# Fitting a helical minibinder to a bacterial diphosphatase

The surface covered by this binder was mostly loops, rich in histidine, serine and threonine and dotted with charged side chains. It belonged to a bacterial diphosphoinositol-polyphosphate diphosphatase. Every structure and every effect on binding described here was computed, not measured.

Target sequence: MNKNWLSSRNRGKLWLTLVLPLFLAFMTAGTTDCEQAGPRPENWAQPVKLAGVSNLYKVSDQLYRCAQPAAAGFKELEKLGIKTVVNLRSEHSDRNLLAGTNLKYYEIPSKATQVQEADLLKFLQIVTNPEDGPYLVHCHHGADRTGLFVAVYRVVVQDWPREEAIREMQKGGFGFHSTYTNIVKYLQTFDPEKFRRALKNRDTLHFSYFF

Starting binder: MTKLELLLEYIERMKKLGMPEEKIKKAEELAERLKNGELTADETDIGMMYVIDDVFDKEDRLDNEEDNQ

The 69-residue binder laid its third helix across these loops, from target T179 and T181, past R89, to N96 and L97. Each variant was made from, and compared with, the best design so far, called the parent sequence. All substitutions were in the binder.

## 1. M49Y

Binder M49 rested against target T113, T179 and Y180. With M49Y in place, the binder was predicted to underperform the parent sequence. The tyrosine hydrogen-bonded to target T181 and the N182 backbone, but left Y180, while binder D45 and M48 lost their packing. The bulky ring may have crowded this end of the helix.

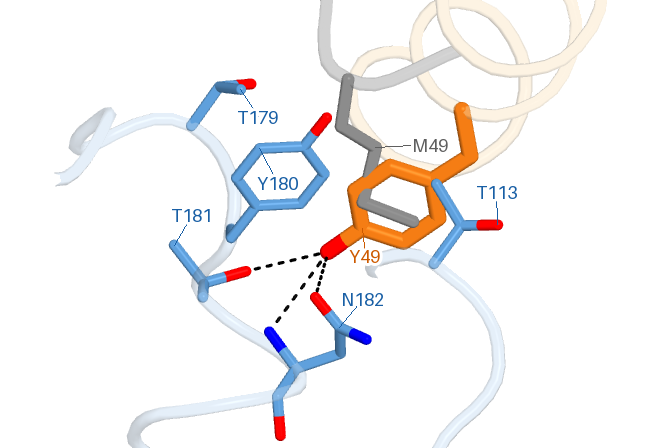
M49Y beside target T113, T179, Y180, T181 and N182, with the old side chain gray, the new one orange and target residues blue. These views use one predicted model apiece and draw its polar contacts as dashes; only those that persist from model to model count as bonds in the text.

## 2. R13A and E59F

Binder R13 grazed target H141, and binder E59 hydrogen-bonded to target H140. Together, R13A and E59F weakened predicted binding. The binder shifted, and the phenylalanine lay against target V19 and H140 without that hydrogen bond. Losing it may have mattered, although either substitution could have been responsible.

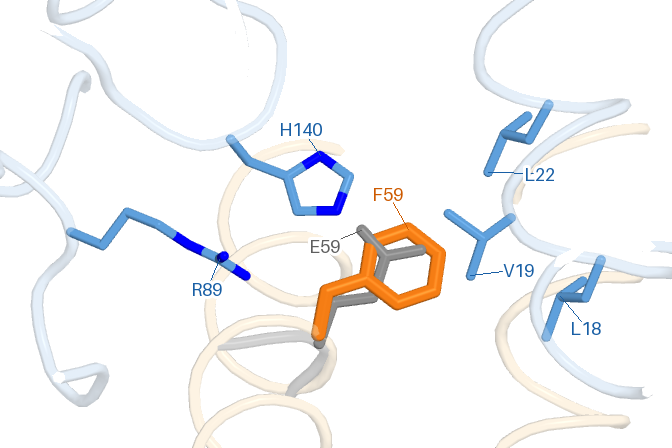
E59F near target V19, R89 and H140, with the old binder overlaid on the new pose.

## 3. M49S

Serine replaced the methionine that touched target T113, T179 and Y180. For the M49S variant, predicted binding improved, and it became the parent sequence. The serine still met target T179 and Y180. Binder D57 gained a hydrogen bond to target S90, although binder D53 lost its salt bridge to target K111. A smaller side chain probably let the helix settle more comfortably.

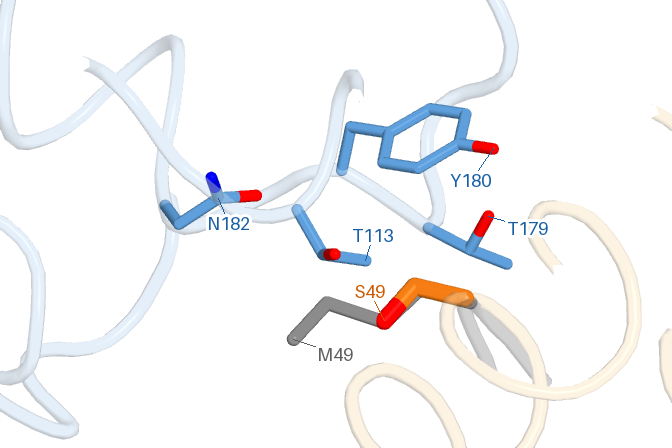
M49S among target T113, T179, Y180 and N182.

## 4. I46S and D53K

Binder I46 had no lasting target contact, whereas D53 hydrogen-bonded to target T113 and Y180. With I46S and D53K in place, the binder was predicted to fall far short of the parent sequence, and it could not be placed reliably. A lysine near target K111 might have been repelled, or the serine might have destabilized the helix.

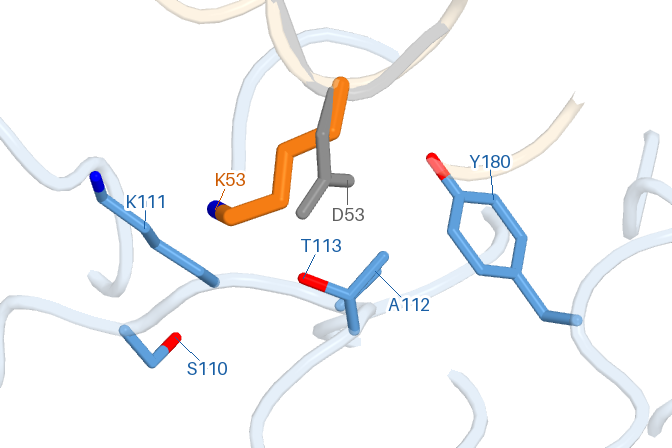
D53K overlaid on the earlier pose, near target K111, T113 and Y180.

## 5. R13K and N64D

Binder R13 brushed target H141, while binder N64 lay against target E91 and H92 and hydrogen-bonded to the S93 backbone. R13K with N64D improved computed binding, and both were carried forward. The aspartate kept the same partners and the lysine found no steady one, so the contacts did not explain the gain.

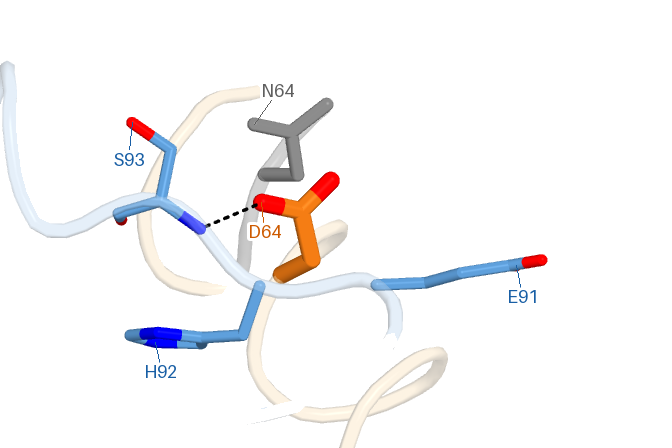
N64D beside target E91, H92 and S93.

## 6. D60E

Binder D60 formed salt bridges with target R89 and R145 and hydrogen bonds with S90. For the D60E variant, predicted binding deteriorated sharply. Glutamate kept those partners, but neighboring contacts rearranged: binder I52, F56 and D57 lost contacts with target H177, Y180 and S90, respectively. With the charge unchanged, the extra methylene probably nudged the helix out of its best fit.

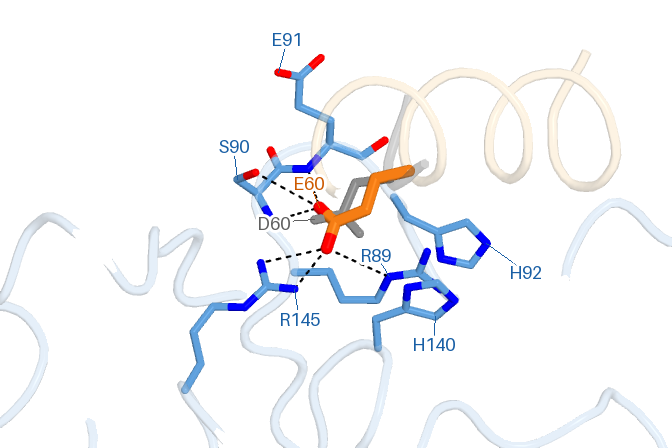
D60E among target R89, S90, E91 and R145.

## 7. S49D

In the parent sequence, binder S49 touched target Y180. With S49D in place, the modelled binder appeared weaker. The aspartate hydrogen-bonded to target T179, but binder D45 parted from target T181, and binder Y50 from target T113. A carboxylate is costly to strip of water and may have suited this uncharged patch poorly.

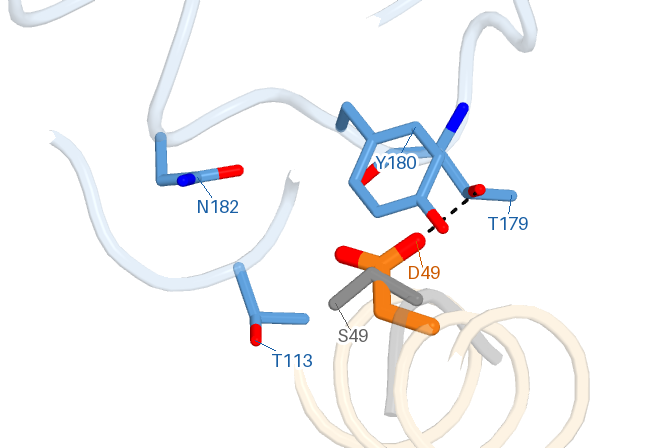
S49D near target T113, T179 and Y180.

## 8. S49M

This variant restored methionine in place of the serine touching target Y180. S49M weakened predicted binding. The methionine also reached target T113, T179 and N182, but binder D53 lost its hydrogen bond to the target T113 backbone. As with tyrosine, extra bulk seemed to gain local contacts at a neighbor's expense.

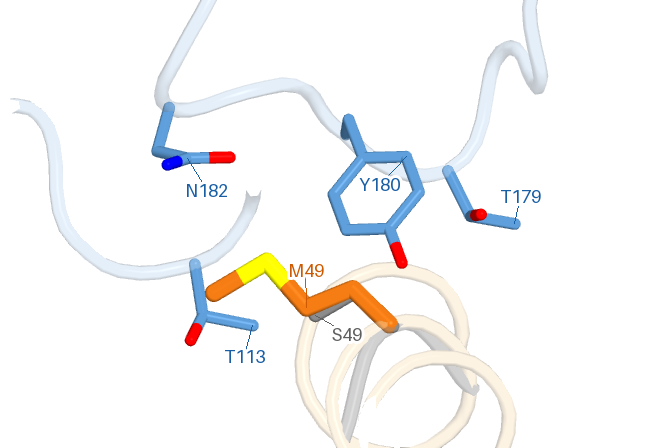
S49M near target T113, T179, Y180 and N182, with the old binder overlaid on the new pose.

## 9. D64H and D67S

Binder D64 contacted target E91, H92 and S93, while binder D67 hydrogen-bonded to target H92 and leaned on L97. For the variant with D64H and D67S, computed binding deteriorated greatly. The histidine preserved its position's contacts, but the serine kept only a backbone hydrogen bond to target N96, and binder N68 released target S93. The helix end probably loosened, though neither substitution was tested alone.

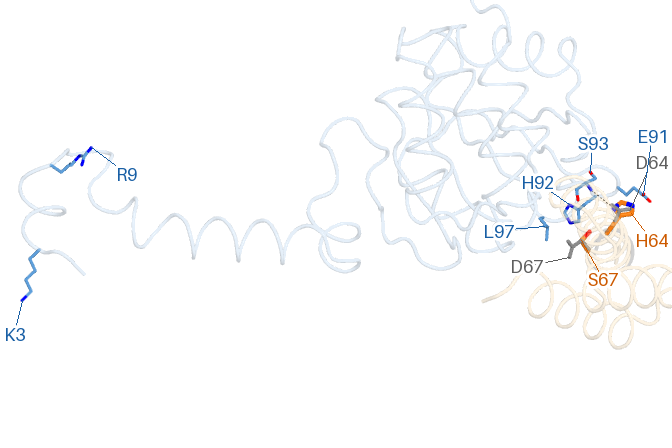
D64H and D67S near target E91, H92, S93 and L97.

## 10. D63E

Binder D63 lay against target R89 in a salt bridge. With D63E in place, the binder was predicted to trail the parent sequence. Glutamate kept the bridge and hydrogen-bonded to target H140, but binder D60 lost its bridge to target R145, and binder F56 left target Y180. The longer acid may have disturbed the fit around the arginines.

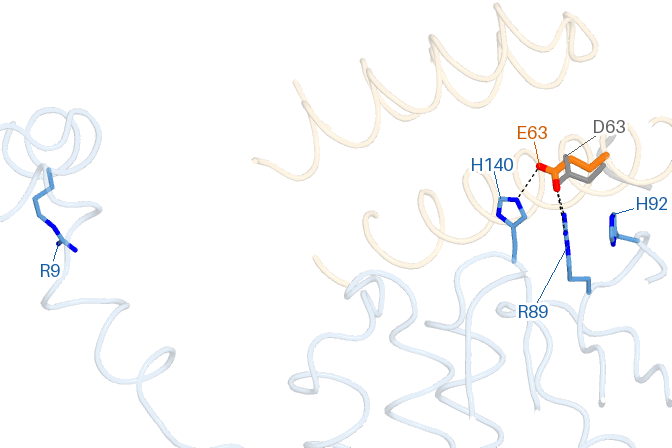
D63E beside target R89, H92 and H140.

## 11. D63E and D67N

Binder D63 paired with target R89, and binder D67 met target H92, N96 and L97. D63E with D67N greatly weakened predicted binding. The glutamate again reached target H140, and the asparagine retained its position's contacts. Because D63E alone cost less, D67N apparently added to the loss, perhaps by removing a negative charge.

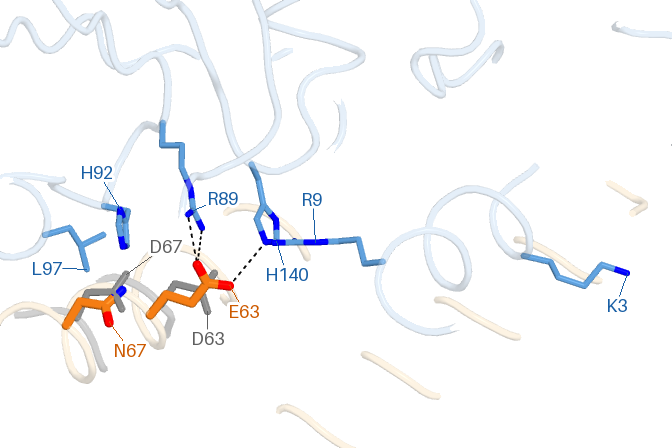
D63E and D67N near target R89, H92, L97 and H140.

## 12. D57W and D60W

Binder D57 engaged target S90 and K111, while binder D60 engaged target R89, S90 and R145. For the variant with D57W and D60W, expected binding fell steeply, and no trustworthy bound arrangement emerged. Large, neutral tryptophans cannot form salt bridges and probably did not fit, though their separate effects remained unknown.

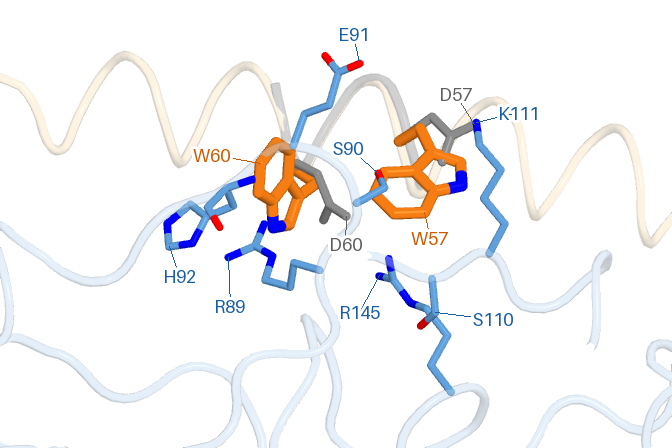
D57W and D60W overlaid on the earlier pose, near target R89, S90, K111 and R145.

## 13. D45N and F56D

Binder D45 touched target T179 and T181, and binder F56 sat against target H141 and Y180. With D45N and F56D in place, the binder was predicted to outbind the parent sequence, and both were retained. The asparagine kept the threonine contacts, while the new aspartate formed a salt bridge with target R145 despite lying near target D144. That bridge may have outweighed hydrogen bonds lost by binder Y10 and D53, but D45N could also have contributed.

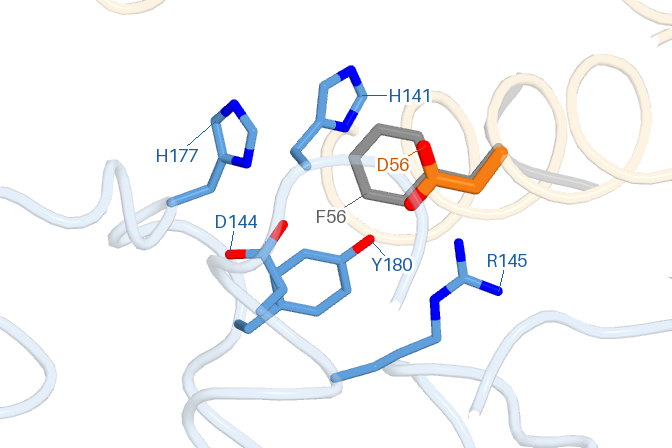
F56D among target H141, D144, R145 and Y180.

## 14. D53S and E59N

Binder D53 hydrogen-bonded to target A112, T113 and Y180, and binder E59 to target H140. D53S with E59N had essentially no effect on predicted binding, so the parent sequence stayed. The serine kept only a backbone bond to target Y180, and binder D56 lost its salt bridge. The asparagine still touched target H140. New hydrogen bonds, from its backbone to target R89 and from binder Y10 to target H177, may have compensated.

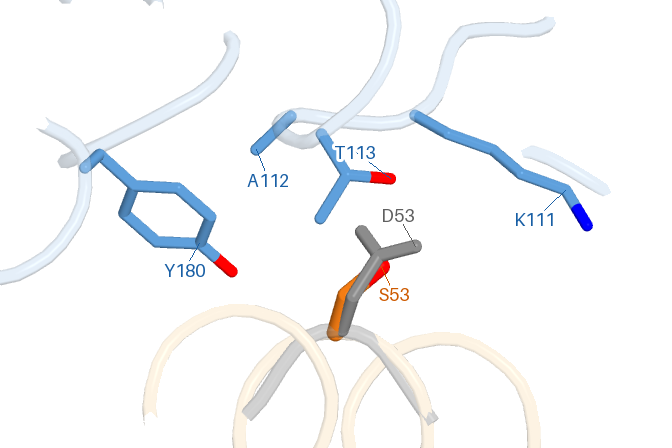
D53S near target A112, T113 and Y180, with the old binder overlaid on the new pose.

## 15. Y50L and R61A

Binder Y50 leaned on target T113, and binder R61 formed a salt bridge with target E91. For the variant with Y50L and R61A, computed binding persisted roughly unchanged, and neither was adopted. The leucine only skimmed target T113, the alanine still touched target E91, and binder S49 gained hydrogen bonds to target T179. The lost interactions were probably minor or offset.

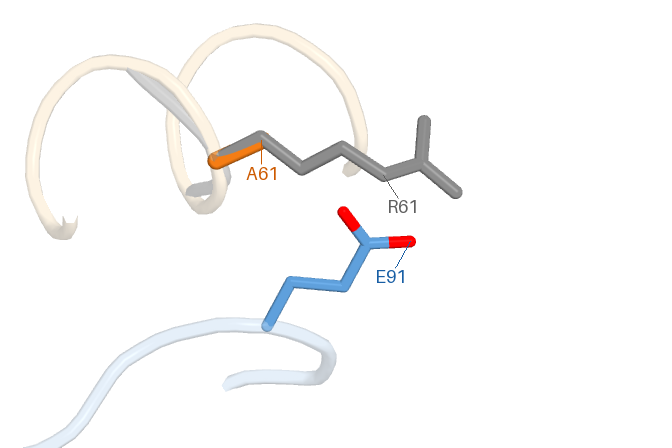
R61A beside target E91, with the old binder overlaid on the new pose.

## 16. N45E and I52M

Binder N45 met target T179 and T181, and binder I52 nestled against target H177 and Y180. With N45E and I52M in place, the binder was predicted to underperform the parent sequence. Both positions kept their partners and the methionine added target T179, but binder D53 lost its backbone bond to target Y180. These small changes offered no clear explanation.

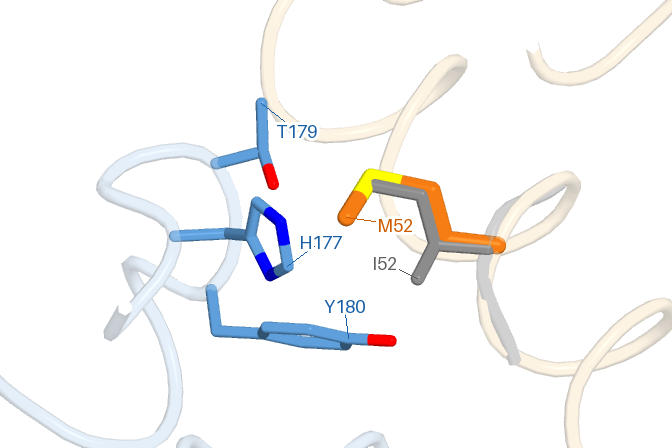
I52M against target H177, T179 and Y180.

## 17. D63P

Proline replaced the binder aspartate paired with target R89. D63P weakened modelled binding. The proline made no stable target contact, and binder D56 lost its bridge to target R145. Lost charge and proline's tendency to distort helices were both plausible causes.

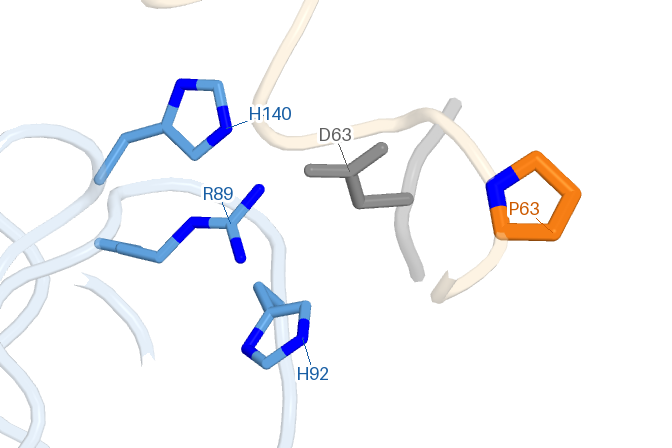
D63P near target R89, H92 and H140.

## What this target wants from a binder

The best design was variant 13, carrying R13K, D45N, M49S, F56D and N64D. It was predicted to bind far better than the starting binder, with a confidently modelled interface.

Final binder: MTKLELLLEYIEKMKKLGMPEEKIKKAEELAERLKNGELTADETNIGMSYVIDDVDDKEDRLDDEEDNQ

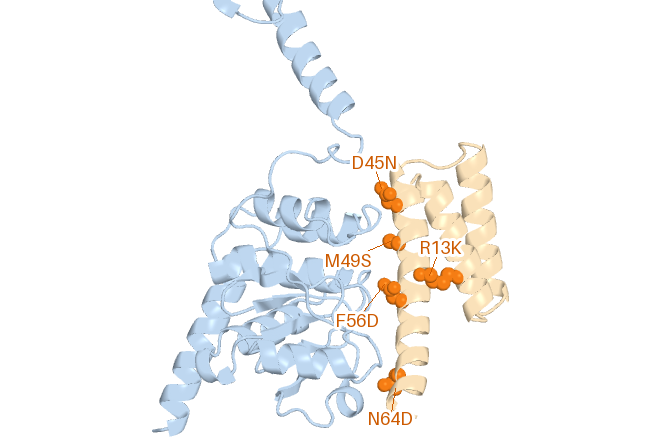
The final complex, with the target pale blue, the binder pale orange and side chains that differ from the start as orange spheres.

The predictions favored a helix lined with short acidic side chains: binder D56, D60 and D63 facing target R145 and R89, binder D57 facing target K111, and binder D64 and D67 beside target H92. The evidence was cleanest at binder positions 60 and 63, where even glutamate fared worse than aspartate. The others were changed only in pairs.

Near target T179 and Y180, the predictions preferred a small, uncharged serine at binder position 49, flanked in the best design by N45 and I52. Binder positions 50, 53, 59 and 61 tolerated smaller, neutral replacements in pairs. The predictions argued against bulk or negative charge at 49, longer acids at 60 or 63, and proline at 63 and, less directly, against lysine at 53, tryptophans at 57 and 60, and losing the acid at 67.